# Reading a Nanobody Interface on Imm1

The target was the immunity protein Imm1 from Blastococcus haudaquaticus: MKASDSVRRSLDSYFARHDLDAAIEVLSAAEEDGNLELKISNRAAGSASVTVLVAPFEDDRYGIYIFIGEDQSPIEIEGPLNIGRAECRPALEDLADVMDSVLAGEVYEEFDEDGDFVACGIWDPERSDDESDGVRRRMFKAWT

The starting binder was a nanobody (VHH): EVQLVESGGGLVQAGGSLRLSCVASGITIEYRFMAWYRQPPGNERDWVATIIADWIRYADSVKGRFTVSRDNAKNTLYLQMNSLEPEDTATYYCWDHRNNIWGQGTLVTVSS

Predicted complex (target, then binder):
Amino acid sequence: MKASDSVRRSLDSYFARHDLDAAIEVLSAAEEDGNLELKISNRAAGSASVTVLVAPFEDDRYGIYIFIGEDQSPIEIEGPLNIGRAECRPALEDLADVMDSVLAGEVYEEFDEDGDFVACGIWDPERSDDESDGVRRRMFKAWT
Amino acid sequence: EVQLVESGGGLVQAGGSLRLSCVASGITIEYRFMAWYRQPPGNERDWVATIIADWIRYADSVKGRFTVSRDNAKNTLYLQMNSLEPEDTATYYCWDHRNNIWGQGTLVTVSS
């Protein structure tokens, strides 16, 4: 089973468990030579889109890269992604954890003083707001 | 210690071409998540291109004109820039995502 198949099945199962099958929109999907690029959004306005990239990594492993919104700096999940091996499960659980934050609207985007995009990130509600350095932060809406 | 050293910048006339190099040490660039950014004079850094393994994406402003590649034997990332325009004038940086390390940059000036 290719790593891309494993990630795709995990996401399908994830959305089914959350009753989101009808609420998601696949904006683009491409698969070539075991690599996967999948862009998904919620149909609701104001929610974050997510791009999931699966690409080769060292030692015959695959990495998962998760882009939130328009951010060019993804969340990187490393691990062996061959489904059916116990060591693959932590990477798929990490993917589900990121998706939980996206679904809950616990993701944000930042803009500078000129209104230009800076970054996206996962919001930690326990974090003190040390980022009052001239950036403006806006929360994405939850997926519904 | 991870180091990235860009080179190949210079003065070129509009419509010309340049190839930038980013020589890496302390890491192996094969399959690695790396990117090119540029900083026009007096402006913020702008994303130019990303390469992750064989997955490559470009900013809309450079699509069809710029090409990213790597030479694993030389541990070097390249940016081939064709059909250069004055708006491409900037200091160009390579970036290693995992370590959040930038090179020192190489200046490209495109005259009209």

The site comprised target strand residues, including Glu37, Leu53, Phe57, Tyr65, Phe67 and Glu76, and loop residues such as Gln72, Ser73 and Pro74. Numbering runs sequentially along each chain, without an antibody scheme. All structures and binding outcomes here were computed, and none was measured. Each mutant was made from the baseline, the best design up to that point.

## 1. F33G and R57K

The starting binder had no reliable pose, so its Phe33 (CDR1) and Arg57 (CDR2) had no assignable contacts. F33G with R57K was predicted to weaken binding. The mutant's placement was also uncertain, leaving the loss unexplained.

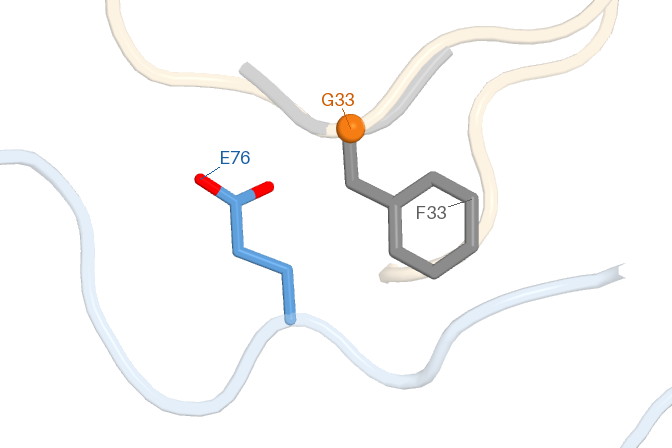
F33G near target Glu76, with the old binder laid onto the new pose (old side chain gray, new orange, target residues blue). In every panel, a dashed line is a polar contact in that particular model; only those that persist from model to model count as bonds in the text.

## 2. I52E

I52E put a charge in place of a hydrophobic CDR2 residue whose partners were still unknown. The mutant was the weaker predicted binder. No dependable pose emerged to show why.

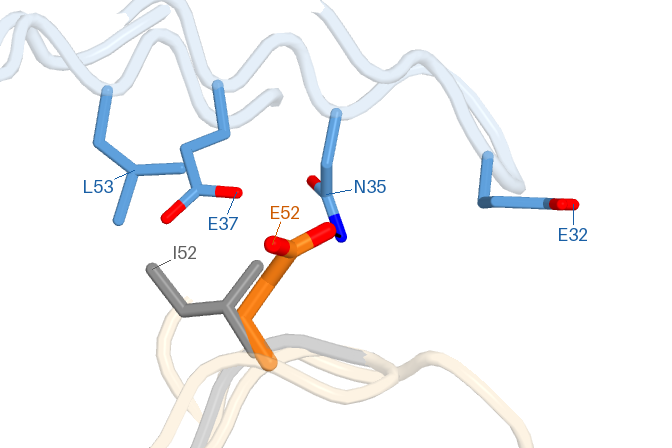
I52E with target Glu32, Asn35, Glu37 and Leu53, the old binder laid onto the new pose.

## 3. Y31K and F33Y

Y31K and F33Y changed two CDR1 aromatics, neither with established contacts. The computed effect was unfavorable. The binder still could not be placed, and the starting design remained the baseline.

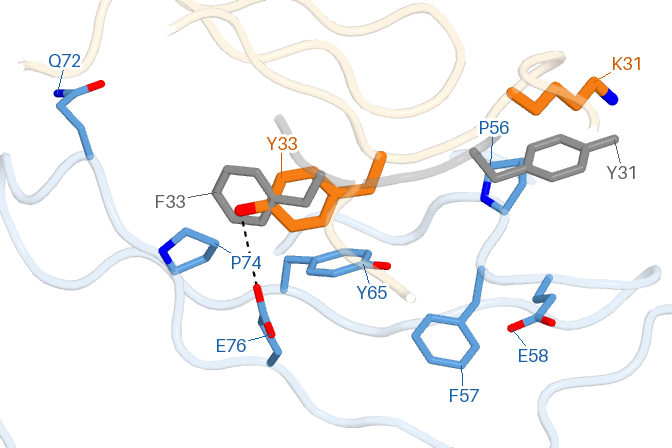
Y31K and F33Y with target Phe57, Glu58, Tyr65 and Pro74.

## 4. R32E and H97F

R32E reversed a CDR1 charge and H97F made a CDR3 ring nonpolar, both at positions without known partners. Following these mutations, the modelled complex showed improved binding, and both were kept.

A credible pose now appeared. Binder Phe97 packed against target Tyr65, Pro74 and Glu76, while binder Glu32 only grazed target Phe57. Aromatic rings pack well on tyrosine and proline, making Phe97 the likelier contributor, although neither mutation was tested alone.

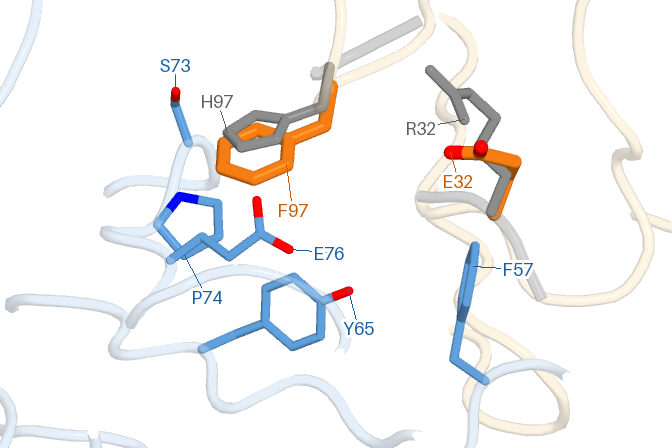
R32E and H97F with target Phe57, Tyr65, Pro74 and Glu76.

## 5. I52V and W55Y

Both mutations shrank CDR2 side chains. Binder Ile52 had rested on target Leu53 and Tyr65. Binder Trp55 had hydrogen-bonded to target Glu37 and packed on it, Leu53 and Phe67. Owing to the pair, the complex strengthened in the prediction, and this became the baseline.

The pose shifted. Val52 now met target Ala55, Phe57 and Tyr65, while Tyr55 kept the Glu37 hydrogen bond and Leu53 contact. Binder Tyr31 moved from target Glu58 to Arg61 and Leu81. The smaller side chains perhaps let the loop seat better, even though binder Glu30 approached the like-charged target Glu58.

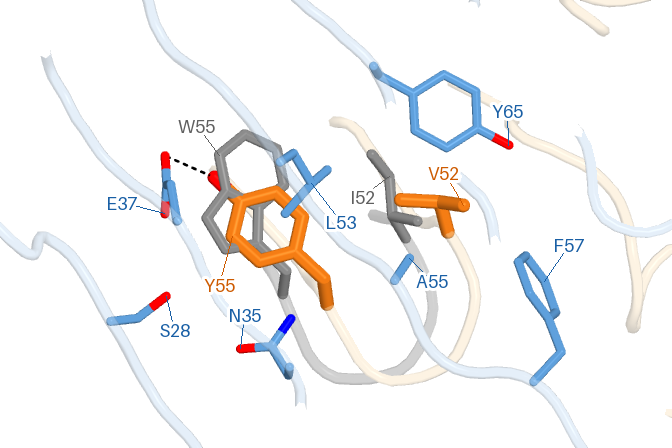
I52V and W55Y with target Glu37, Leu53, Ala55, Phe57 and Tyr65.

## 6. F33N and V52I

F33N replaced a ring lying on target Tyr65, Phe67 and Pro74, and V52I enlarged the residue touching target Ala55, Phe57 and Tyr65. The pair was predicted to weaken binding greatly. No trustworthy pose remained. A small polar amide would cover that hydrophobic patch poorly, but isoleucine may have shared the blame.

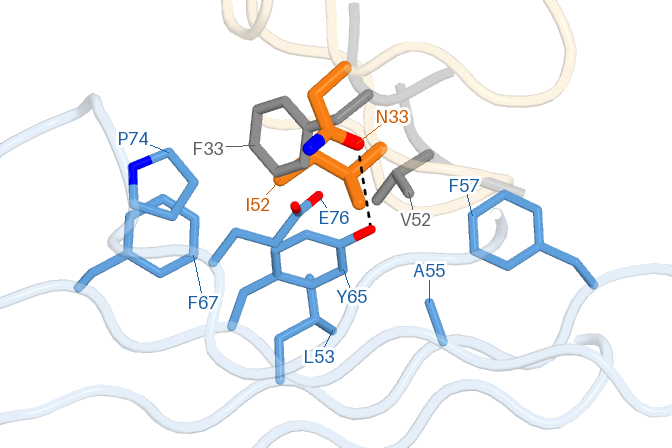
F33N and V52I with target Phe57, Tyr65, Phe67 and Pro74.

## 7. E30K and F33W

E30K reversed the charge beside target Glu58, while F33W enlarged the ring on target Tyr65, Phe67 and Pro74. This mutant was a far weaker predicted binder. Its pose was unresolved. Lysine should have relieved a repulsion, so tryptophan's bulk was the more plausible, though unproven, cause.

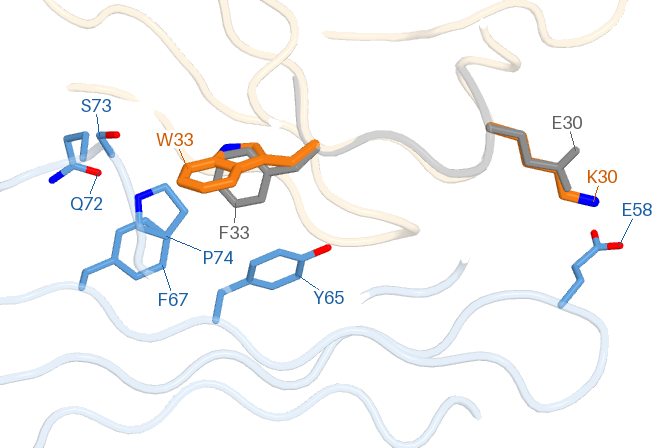
E30K and F33W with target Glu58, Tyr65, Phe67 and Pro74, the mutant laid onto the earlier pose.

## 8. F33L

F33L alone put an aliphatic side chain in place of the ring contacting target Tyr65, Phe67 and Pro74. The computed effect was unfavorable. Leu33 retained Tyr65 and Pro74 but lost Phe67, and added packing between binder Phe97 and target Tyr65 did not compensate. Hydrophobicity alone seemed insufficient: the patch apparently suited phenylalanine's reach and flat shape.

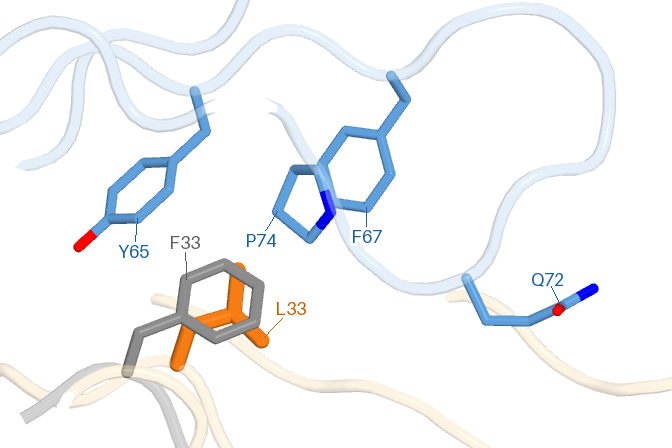
F33L with target Tyr65, Phe67, Gln72 and Pro74.

## 9. A53G, D54L and R98Y

In CDR2, binder Ala53 had touched target Phe57, and binder Asp54 had sat near the like-charged target Asp33. In CDR3, Arg98 had formed a salt bridge with target Glu76 and packed on Leu81. Following A53G, D54L and R98Y, the modelled complex showed improved binding, and all three were carried forward.

Gly53 made only slight contact, but Leu54 packed on target Pro56 and Phe57 and formed a backbone-to-backbone hydrogen bond with Pro56. Tyr98 hydrogen-bonded to target Tyr65 and Glu76. Elsewhere, binder Glu44, Tyr55 and Trp95 gained packing on target Asp116, Asn35 and Ser73, respectively. Trading a repulsion for hydrophobic contact probably helped, though individual contributions could not be separated.

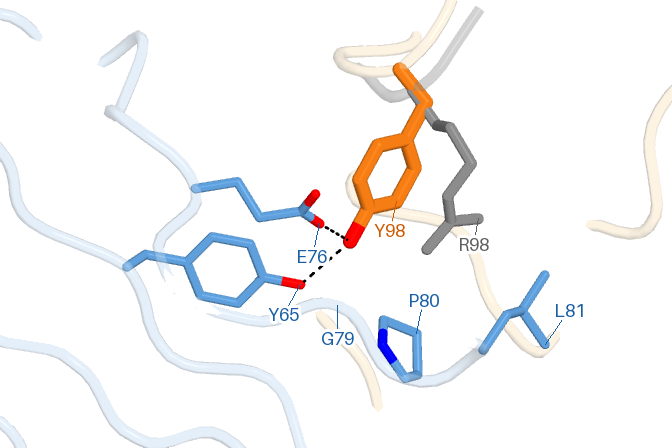
R98Y with target Tyr65, Glu76 and Leu81.

## 10. M34Q

M34Q made a CDR1 residue more polar, at a position with no consistent target contact. Owing to this mutation, the predicted complex strengthened, giving a new baseline. Gln34 had no stable partner on the target either, so the contacts did not explain the gain. An indirect effect on loop shape was possible.

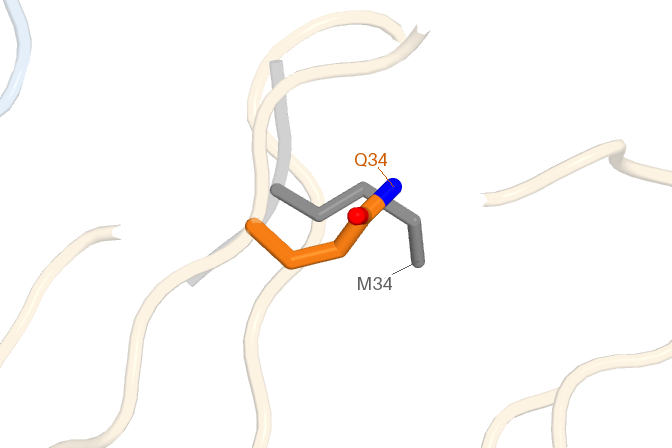
M34Q, with no target residue close enough to be drawn.

## 11. Y31K and G53W

Binder Tyr31 had brushed target Phe57, Glu58, Asp59 and Pro80, and binder Gly53 had skimmed target Pro56 and Phe57. Y31K with G53W was predicted to weaken binding sharply.

Lys31 formed a salt bridge with target Glu58, and Trp53 packed on target Phe57 and Glu58. However, binder Leu54 lost its backbone hydrogen bond and its packing on target Pro56 and Phe57. Tryptophan probably displaced its neighbor, at a cost the new contacts could not repay.

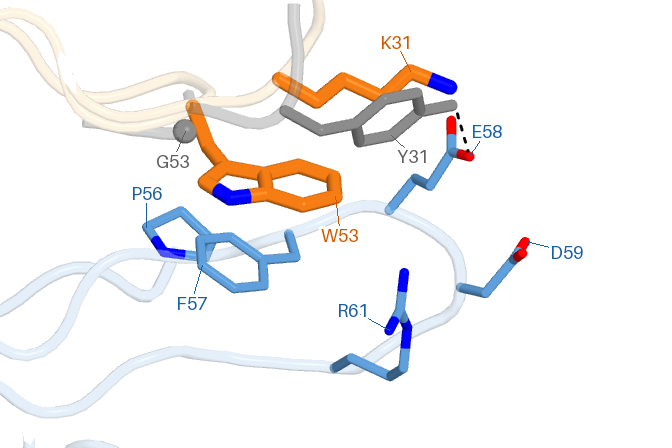
Y31K and G53W with target Pro56, Phe57 and Glu58.

## 12. E30N, L54N and R57L

E30N neutralized the charge near target Glu58, and L54N made the residue on target Pro56 and Phe57 polar. R57L removed an arginine that had salt-bridged target Glu37, hydrogen-bonded to Gln72 and packed on Phe67. The mutant was a much weaker binder in the model. It had no reliable pose, plausibly because asparagine could not replace leucine's packing, nor leucine arginine's polar bonds.

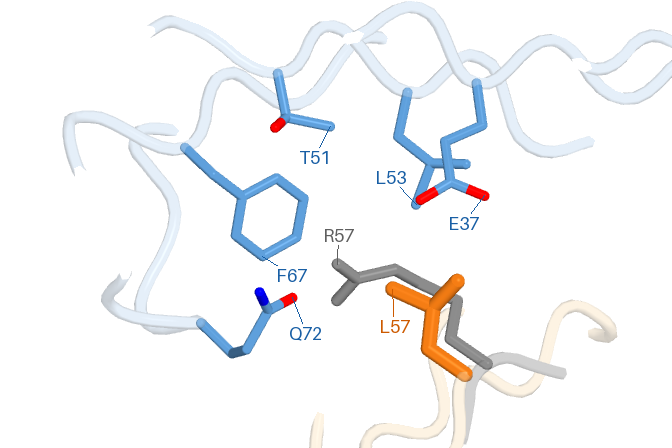
R57L with target Glu37, Phe67 and Gln72.

## 13. L54N and F97K

Binder Leu54 had covered target Pro56 and Phe57, and binder Phe97 had lain against target Pro74 and Glu76. The computed effect of L54N with F97K was strongly unfavorable. The binder's position became uncertain. Giving up two hydrophobic contacts likely outweighed any attraction between lysine and Glu76.

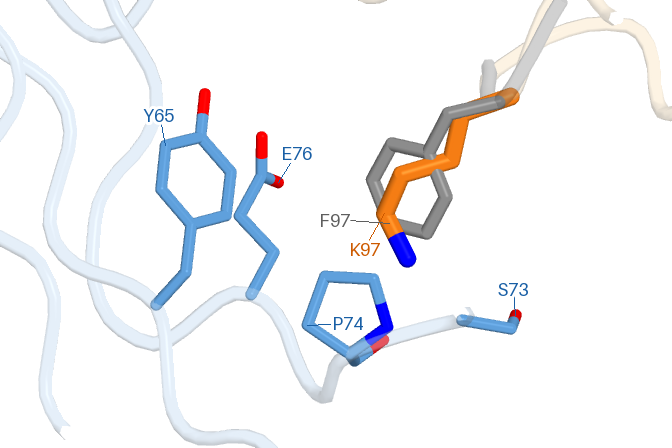
F97K with target Tyr65, Pro74 and Glu76, the mutant laid onto the earlier pose.

## 14. V52I and G53A

V52I and G53A each added one carbon. Binder Val52 had packed on target Ala55, Phe57 and Tyr65, while binder Gly53 had only grazed target Pro56 and Phe57. Following these reversions, the modelled complex showed severely impaired binding.

Ile52 kept the same partners and Ala53 touched target Phe57, yet binder Leu54 lost its packing and backbone bond with target Pro56. Binder Glu44 also lost a hydrogen bond to the backbone of target Phe117. As with G53W, extra bulk in this loop seemed to unseat Leu54.

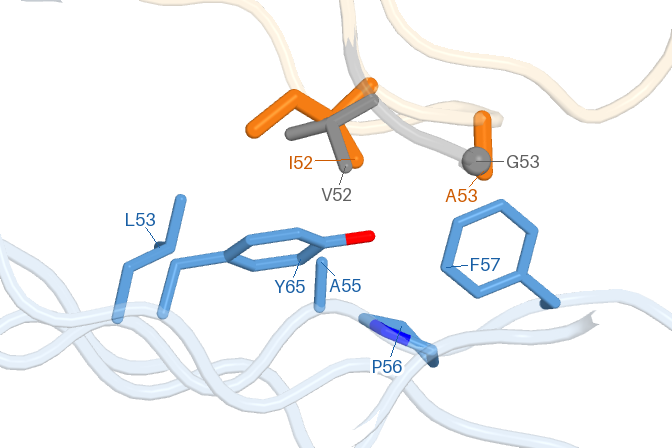
V52I and G53A with target Ala55, Pro56, Phe57 and Tyr65.

## 15. G53A, F97K and Y98K

G53A added a methyl group beside target Pro56 and Phe57. F97K and Y98K replaced the ring on target Pro74 and Glu76 and the one hydrogen-bonded to target Tyr65 and Glu76. Owing to these mutations, the predicted complex weakened greatly. No convincing pose survived. Positive charge near Glu76 seemed a poor substitute for aromatic packing, although Ala53 may also have contributed.

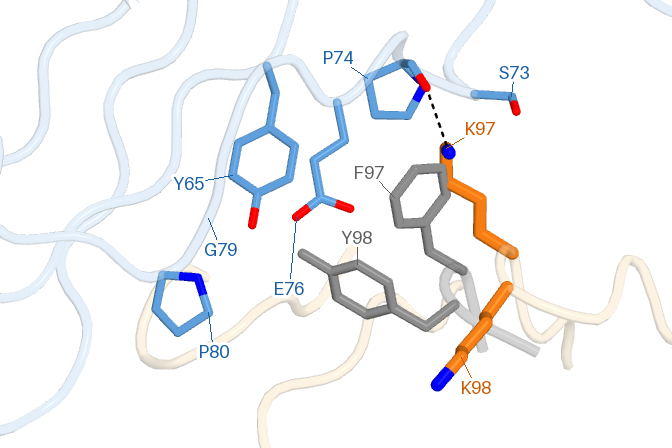
F97K and Y98K with target Tyr65, Pro74 and Glu76.

## 16. G53Y and L54F

G53Y and L54F introduced rings where binder Gly53 had skimmed, and Leu54 had packed on, target Pro56 and Phe57. The pair was predicted to weaken binding substantially. The mutant could not be placed with confidence. Crowding at binder position 53 would fit the earlier results, but L54F was never tested separately.

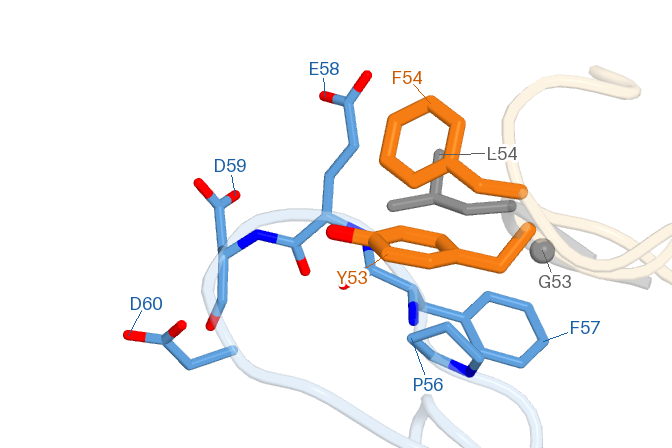
G53Y and L54F with target Pro56, Phe57 and Glu58, the mutant laid onto the earlier pose.

## What Imm1 wanted from a binder

The best design was mutant 10, carrying R32E, M34Q, I52V, A53G, D54L, W55Y, H97F and R98Y. It had a confidently modelled interface and far better predicted binding than the start.

Its sequence was: EVQLVESGGGLVQAGGSLRLSCVASGITIEYEFQAWYRQPPGNERDWVATIVGLYIRYADSVKGRFTVSRDNAKNTLYLQMNSLEPEDTATYYCWDFYNNIWGQGTLVTVSS

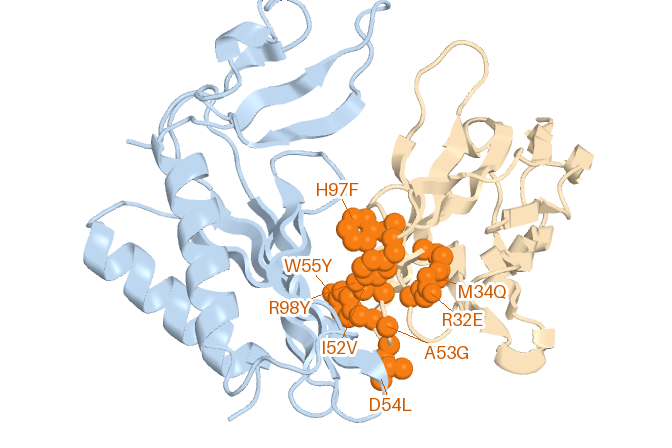
The final complex, with the target pale blue, the binder pale orange and side chains differing from the start as orange spheres.

The predictions favored binder aromatics around target Tyr65, Phe67, Pro74 and Glu76: phenylalanine at 33 and 97, and a hydrogen-bonding tyrosine at 98. In CDR2, they favored compact Val52, Gly53 and hydrophobic Leu54 against target Ala55, Pro56 and Phe57, preserving the backbone bond to Pro56. Binder Tyr55 and Arg57 supplied polar partners for target Glu37, with Tyr55 also bonding to target Ser28. Binder Glu44, Trp47 and Trp95 added loop contacts but were never varied, and Gln34 helped for reasons unknown.

The predictions argued against replacing binder Phe33, enlarging positions 52 and 53, making 54 polar, or exchanging the CDR3 rings for lysine. Most of this evidence came from combined mutations, but it consistently favored a close fit over added positive charge, despite the site's acidic residues.